# Reshaping a minibinder against a DUF7674 protein

Target, a DUF7674 domain-containing protein from Weeksellaceae: MNYLQAVQEITEVVPDFENEVKNITIQNSYSIIRTFTDRIKNMIRQNDRNLLFRSLQKMDKIYTDGDPVLKNAIENTFICSLDNCTVFCSKEYRKMIFSHISDNLRNTYSRQIYSHGI

Starting binder, 93 residues: SLELQRRLKEVARRLRDVLVKHSKSEFIKGKARDTFDYFEGFEEGTPEYERAGKAAVKRLLQIVRKHLGKNPEAMRLAREAMEDNGVTEAMVN

A model of the two together, with the target as the first chain:
């Protein structure tokens, strides 16, 4: 899966996503993943749980099926943002978010946090 | 209160700046910036903003201590950020 295919996958859960990314000056794997990450951060802030959980499932699919550049973008952008955002959540909401990410993303999260000693 | 929210924002900003200036890790610097920016996305004047401000200060202070705990200048600046704004650890825990 390249970043153009990832835009199609994301648009299945965020219908206006394709139109939003047309306004990005430079389209690549990082800008696409950054834009989707910013949408997920807002879903977390707004407590939009249904859309959030569908979006987390889509991010997992992109991570699993993505090319090396897409995988790197998710690891370097989304994982860091997920850790930061969940600090602001109640304990209950944080548990719920982490119960809806895949083992694949959860393991990557754990490796990232452990390797930086945070 | 709006006054407490302004103090929390200033402390969080100064703690982010300590991390950005004194950390040699681009990962830690990015984490500090993202933590502050996410807190700023909450609506000012709401109870949610006040809770987010407390969480941001708590988190940023934890990162300073763990990553820069042996840097005397960073620890002094972090302490001054808290003291200058009348924000205690008890207020953010």

The target's largely helical site offers positive Lys41 and Arg45, negative Asp83, polar Asn84, and hydrophobic Phe88 and Ile118. The binder meets it mainly with helices 2 and 3. All structures and outcomes here are computed rather than measured.

Each variant makes substitutions in the incumbent, the best binder so far. Below, residues belong to the binder unless marked as the target's.

## 1. Positions 27, 34 and 41

Problem: Is a variant with glutamine in place of Phe27 and asparagine in place of both Asp34 and Gly41 stronger, weaker or unchanged?

Solution: Much weaker, by prediction. In the incumbent, Phe27 rests against target Cys80, His116 and Ile118, Asp34 pairs with target Lys41, and Gly41 grazes target Arg45. The variant has no reliable placement, and no substitution can be singled out.

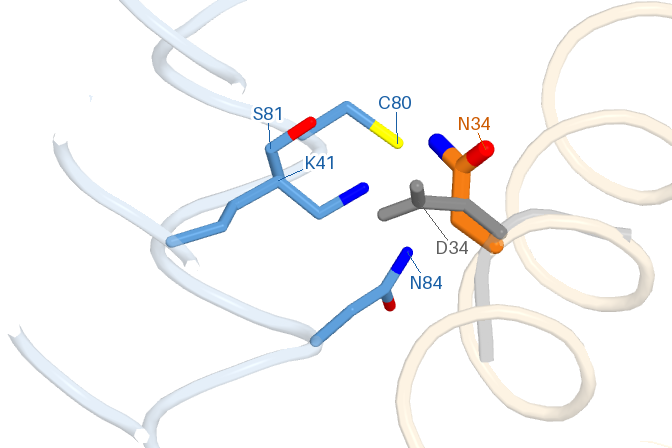
Asparagine (orange) in place of Asp34 (gray), overlaid on the incumbent's pose near target Lys41 and Asn84 (blue). In every panel, a dashed line is a polar contact in that particular model; the text goes by what most predictions agree on, which may be fewer bonds.

## 2. Position 34

Problem: How does binding shift, if at all, with serine in place of Asp34?

Solution: Predicted binding shifts sharply downward. From helix 2, aspartate forms a salt bridge with target Lys41 and a hydrogen bond with target Asn84. Short, neutral serine probably cannot replace that anchor.

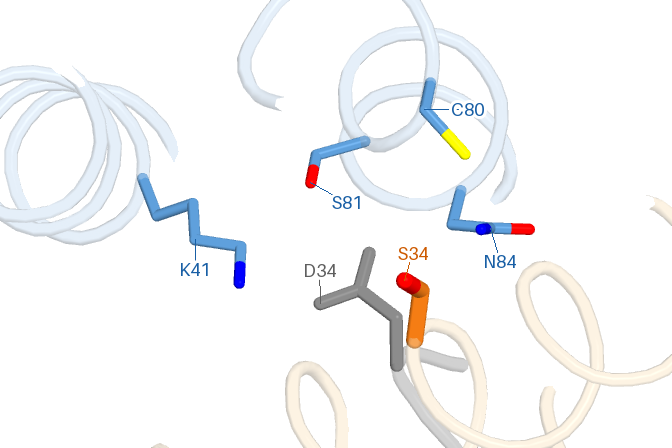
Serine in place of Asp34, near target Lys41 and Asn84.

## 3. Positions 27, 38 and 41

Problem: Is binding tighter with histidine in place of Phe27 and glutamine in place of both Tyr38 and Gly41?

Solution: No; predicted binding is far weaker. Tyr38, on helix 2, lies against target Cys85 and Phe88 and hydrogen-bonds to the backbone of target Lys41 and Arg45. Losing its ring may contribute, though the variant's pose is uncertain.

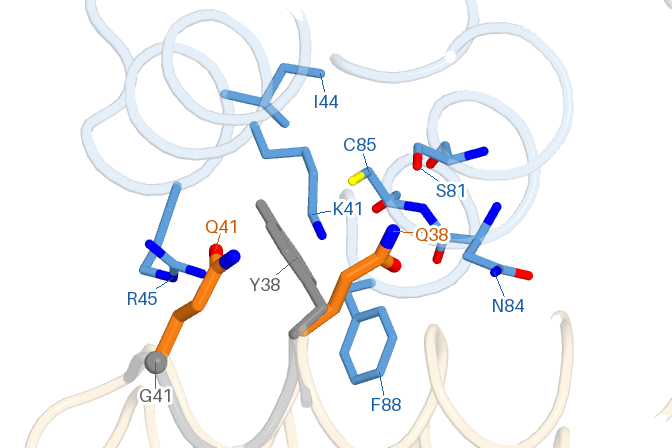
Glutamines in place of Tyr38 and Gly41, overlaid on the incumbent's pose near target Arg45 and Phe88.

## 4. Positions 27, 34 and 41

Problem: Stronger, weaker or unchanged: methionine in place of Phe27, proline in place of Asp34 and leucine in place of Gly41?

Solution: Much weaker in the model, with no dependable pose. Proline removes the charge facing target Lys41 and may distort helix 2, but its effect is not isolated.

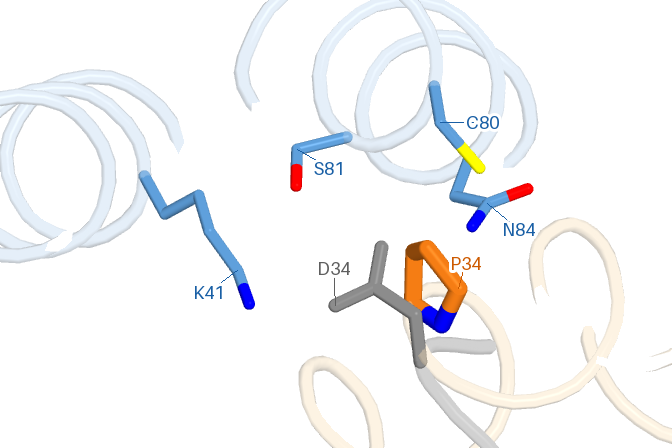
Proline in place of Asp34, overlaid on the incumbent's pose near target Lys41.

## 5. Positions 25, 34 and 35

Problem: How does binding respond to leucine in place of Ser25, threonine in place of Asp34 and tryptophan in place of Thr35?

Solution: It is predicted to fall. Loop residue Ser25 has no steady contact to lose. The pose is unresolved, but threonine lacks aspartate's charge, and tryptophan might crowd target Phe88, which Thr35 touches.

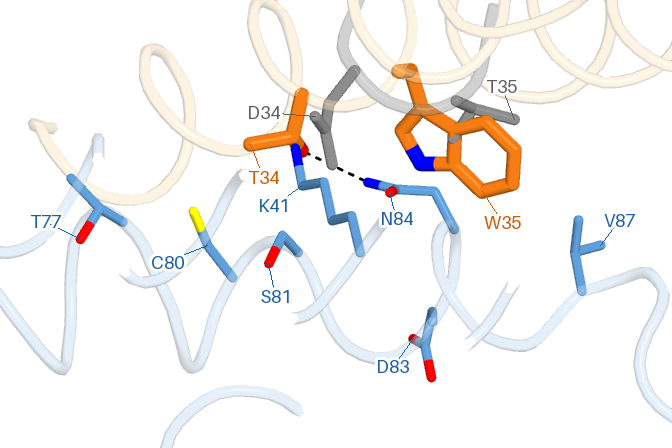
Threonine and tryptophan in place of Asp34 and Thr35, near target Lys41 and Asn84.

## 6. Position 66

Problem: Does leucine in place of Lys66 tighten binding?

Solution: No, modelled binding is essentially unchanged. Helix 3 loses a hydrogen bond to the backbone of target Gly117, while Phe27 gains contact with target Ile113. That bond appears dispensable, and the incumbent stays.

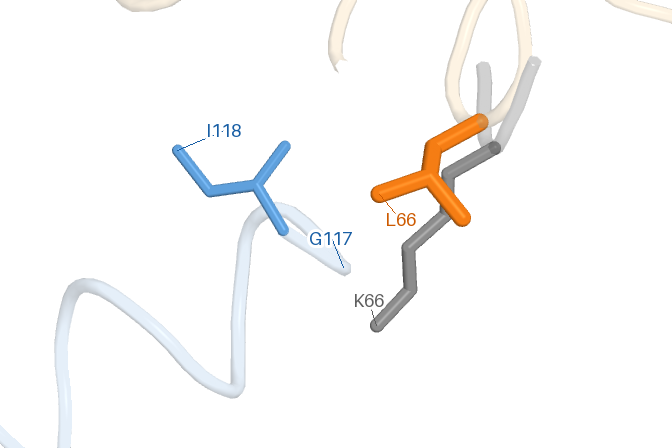
Leucine in place of Lys66, near target Gly117 and Ile118.

## 7. Position 34

Problem: Stronger, weaker or unchanged: glutamate in place of Asp34?

Solution: Stronger, by prediction. Glutamate keeps the links to target Lys41 and Asn84, adding a salt bridge to target Arg34 and a hydrogen bond to target Ser81. Its extra methylene probably lets the same charge reach more partners. Phe42 also gains contact with target Phe88. This variant becomes the incumbent.

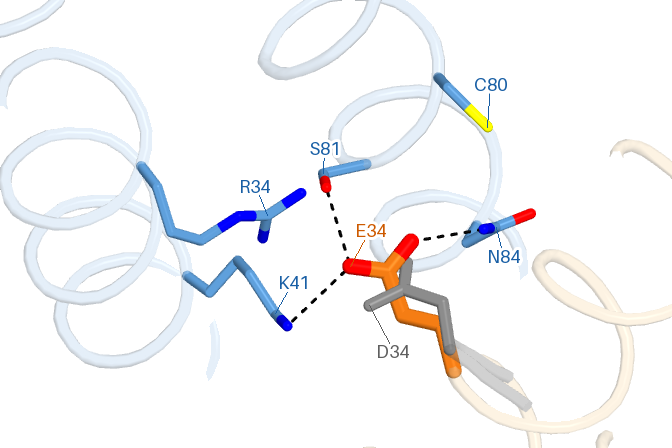
Glutamate in place of Asp34, near target Arg34, Lys41 and Ser81.

## 8. Positions 27 and 34

Problem: How does binding shift with tyrosine in place of Phe27 and alanine in place of Glu34?

Solution: Downward, in the model. Tyrosine gains a hydrogen bond to the backbone of target Ile118 but leaves target Cys80. Alanine merely touches target Asn84, giving up glutamate's polar network, a plausible cost. Thr35 and Phe39 also lose target Phe88.

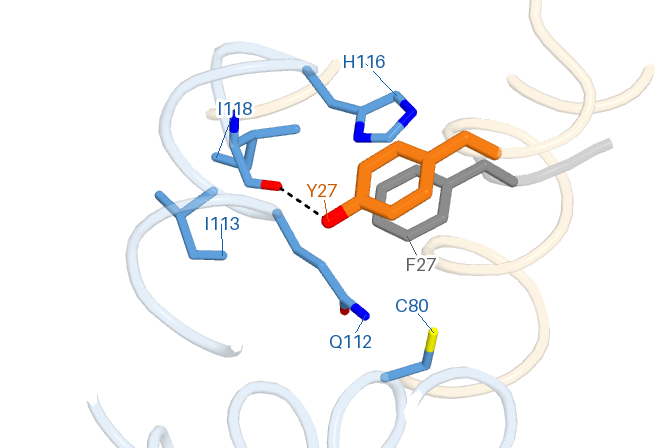
Tyrosine in place of Phe27, near target Cys80 and Ile118.

## 9. Positions 27 and 42

Problem: Is binding tighter with tyrosine in place of Phe27 and glutamine in place of Phe42?

Solution: No; it is predicted to be far weaker, with no settled pose. Loop residue Phe42 normally nestles against target Arg45 and Phe88, packing that polar glutamine may fail to supply.

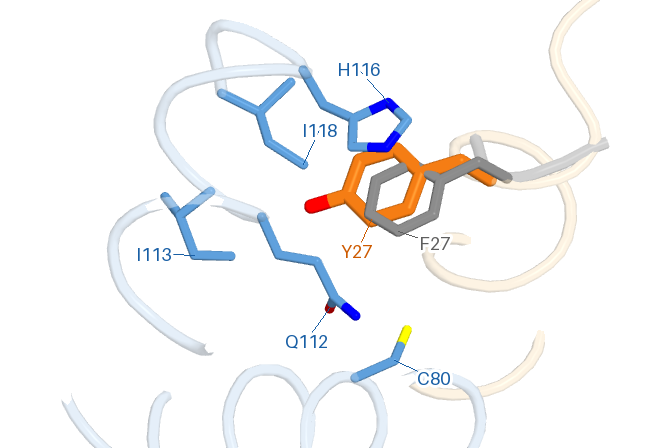
Tyrosine in place of Phe27, overlaid on the incumbent's pose near target His116 and Ile118.

## 10. Positions 27, 42 and 56

Problem: Stronger, weaker or unchanged: tyrosine in place of Phe27, glutamate in place of Phe42 and leucine in place of Ala56?

Solution: Much weaker, as computed. Phe42 and helix 3's Ala56 both border target Phe88. Removing a ring and adding bulk could spoil that fit, though no trustworthy pose confirms it.

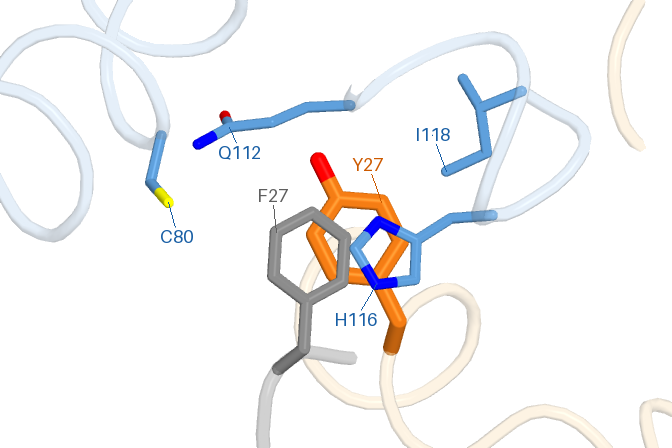
Tyrosine in place of Phe27, near target Cys80 and His116.

## 11. Positions 27 and 38

Problem: How does binding move with leucine in place of Phe27 and tryptophan in place of Tyr38?

Solution: Predicted binding drops steeply, and the placement becomes uncertain. Leucine offers target His116 no aromatic face, while tryptophan may not fit tyrosine's space beside target Lys41 and Arg45. Either could matter.

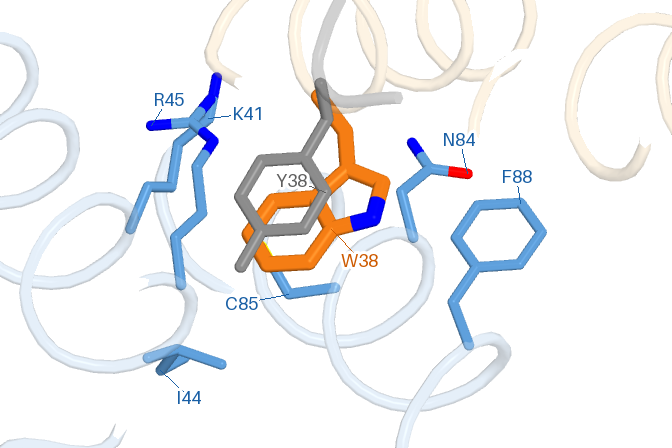
Tryptophan in place of Tyr38, near target Lys41, Arg45 and Phe88.

## 12. Positions 22 and 35

Problem: Is binding tighter with glutamate in place of His22 and leucine in place of Thr35?

Solution: Yes, it is predicted to be tighter. Leucine keeps threonine's contact with target Phe88 and also reaches target Asn84, whereas position 22, on helix 1, has no steady contact before or after. Better hydrophobic packing is a plausible but unproven cause. Both substitutions carry forward.

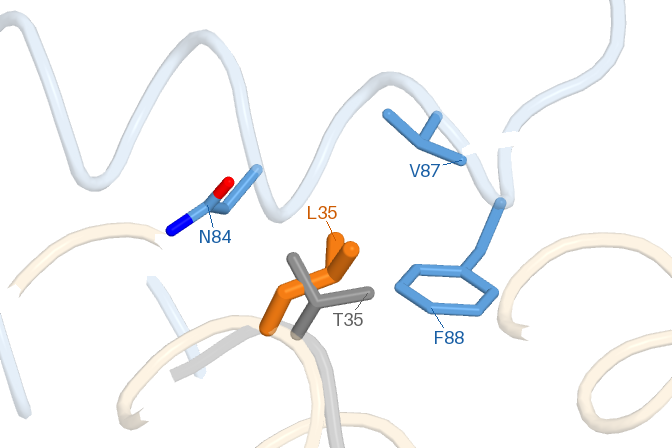
Leucine in place of Thr35, near target Asn84 and Phe88.

## 13. Positions 34, 35 and 59

Problem: Stronger, weaker or unchanged: aspartate in place of Glu34, methionine in place of Leu35 and glutamate in place of Arg59?

Solution: Much weaker, by prediction. Aspartate loses the salt bridge to target Arg34, while methionine keeps leucine's partners. On helix 3, Glu59 forfeits arginine's salt bridge to target Asp83 and may repel that acid.

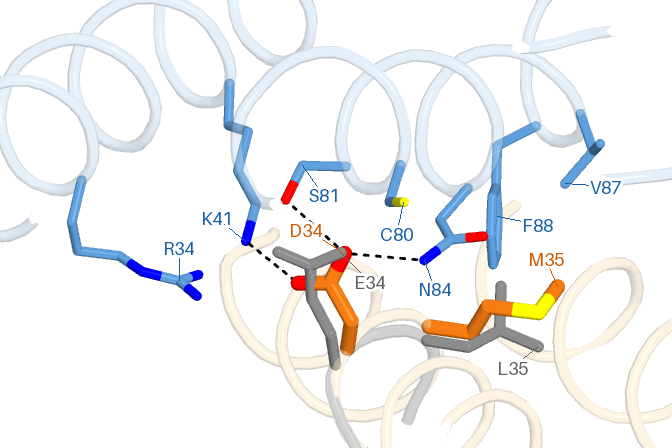
Aspartate and methionine in place of Glu34 and Leu35, near target Arg34 and Phe88.

## 14. Position 92

Problem: How does binding shift, if at all, with leucine in place of Val92?

Solution: Modelled binding doesn't shift appreciably. Neither side chain engages the target steadily from this loop, and the incumbent stays.

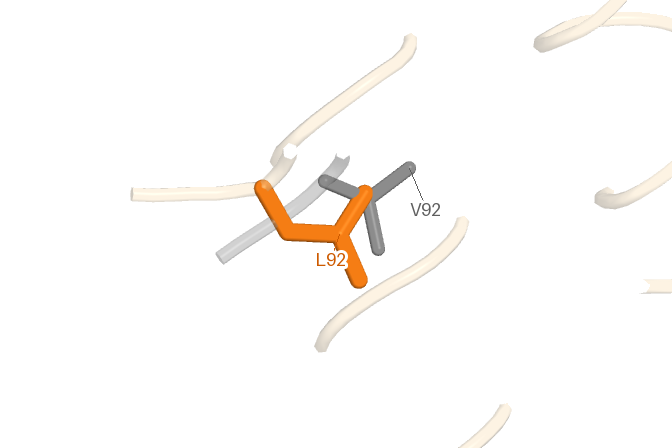
Leucine in place of Val92, with no target residue nearby.

## 15. Positions 35 and 59

Problem: Is binding tighter with methionine in place of Leu35 and glutamate in place of Arg59?

Solution: No; predicted binding is weaker. Methionine still touches target Asn84 and Phe88, but position 59 again loses target Asp83. Variant 13 differs only by having Asp34 and falls further, supporting the longer acid there.

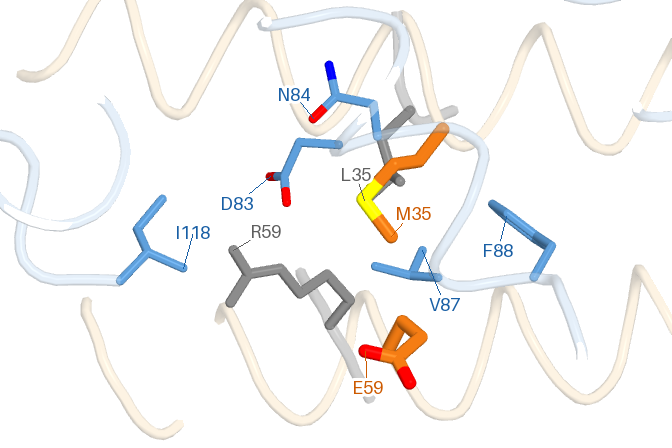
Methionine and glutamate in place of Leu35 and Arg59, near target Asp83 and Phe88.

## 16. Positions 42 and 59

Problem: Stronger, weaker or unchanged: aspartate in place of Phe42 and valine in place of Arg59?

Solution: Much weaker, as modelled, with no reliable pose. The ring beside target Phe88 and arginine's charge beside target Asp83 disappear together. Every variant replacing Phe42 fares badly, though none changes it alone.

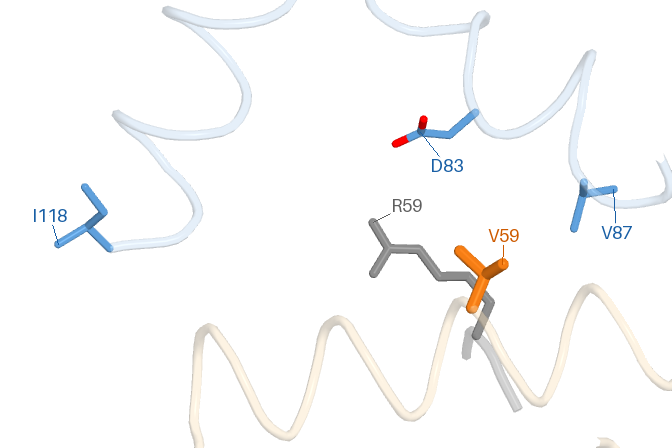
Valine in place of Arg59, near target Asp83 and Val87.

## 17. Positions 35, 38 and 59

Problem: How does binding shift with threonine in place of Leu35, phenylalanine in place of Tyr38 and serine in place of Arg59?

Solution: Far downward, by prediction. Phenylalanine preserves tyrosine's packing but lacks its hydroxyl, and the hydrogen bonds to target Lys41 and Arg45 vanish. Threonine loses target Asn84, and serine loses target Asp83.

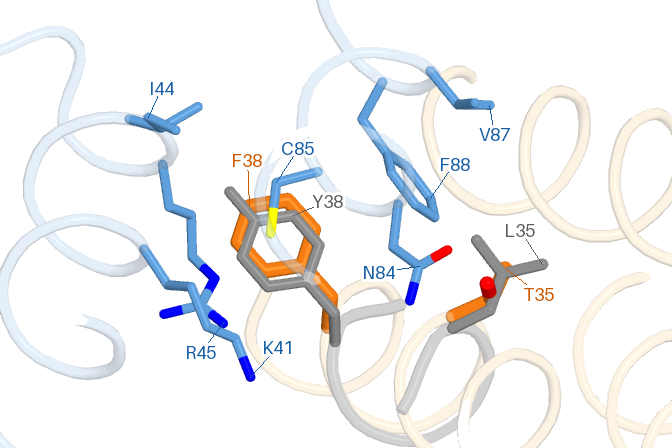
Phenylalanine and threonine in place of Tyr38 and Leu35, near target Lys41, Arg45 and Asn84.

## 18. Positions 35, 59 and 67

Problem: Is binding tighter with valine in place of Leu35, serine in place of Arg59 and valine in place of His67?

Solution: Yes, predicted binding is tighter, and all three carry forward. Val35 retains target Asn84 and Phe88, Ser59 gives up the salt bridge and only brushes target Val87, and position 67 still lacks steady contact. These contacts do not explain the gain. Since Ser59 is tolerated here, variant 17 probably suffers from Thr35, Phe38 or both.

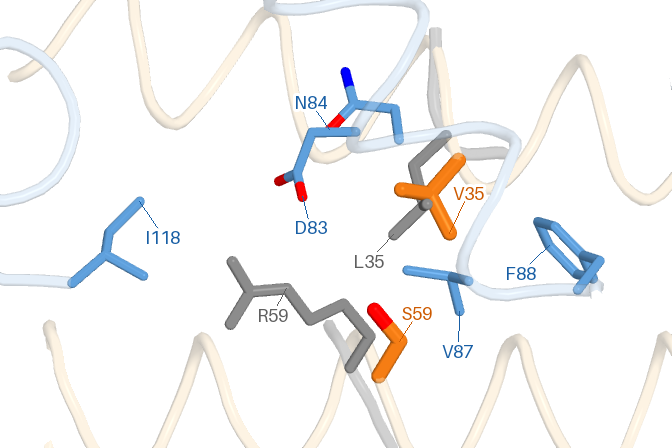
Valine and serine in place of Leu35 and Arg59, near target Asp83, Val87 and Phe88.

## What this target wants

Variant 18 is the overall best, predicted to bind far better than the start. It carries Glu22, Glu34, Val35, Ser59 and Val67.

Final binder: SLELQRRLKEVARRLRDVLVKESKSEFIKGKAREVFDYFEGFEEGTPEYERAGKAAVKSLLQIVRKVLGKNPEAMRLAREAMEDNGVTEAMVN

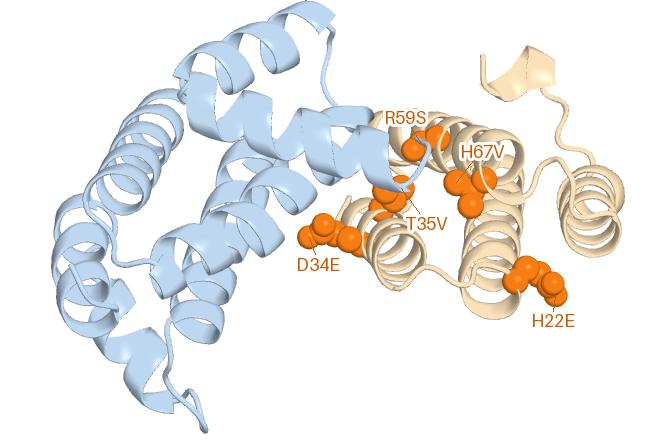
The final complex, with the target pale blue, the binder pale orange and changed side chains as orange spheres.

The predictions favor an interface built on helix 2. The clearest preference is glutamate at 34, long enough to bridge target Arg34 and Lys41. Combined substitutions suggest keeping tyrosine at 38 for packing and hydrogen bonds, and phenylalanine at 27 and 42. Target Phe88 appears well served by valine or leucine at 35, alongside Phe39 and alanines 52, 55 and 56. Lys31, never varied, pairs with target Asp83, while Arg59 and Lys66 seem replaceable.

The predictions disfavor shortening or neutralizing the acid at 34 and, less certainly, replacing the interface aromatics or putting a negative charge at 59.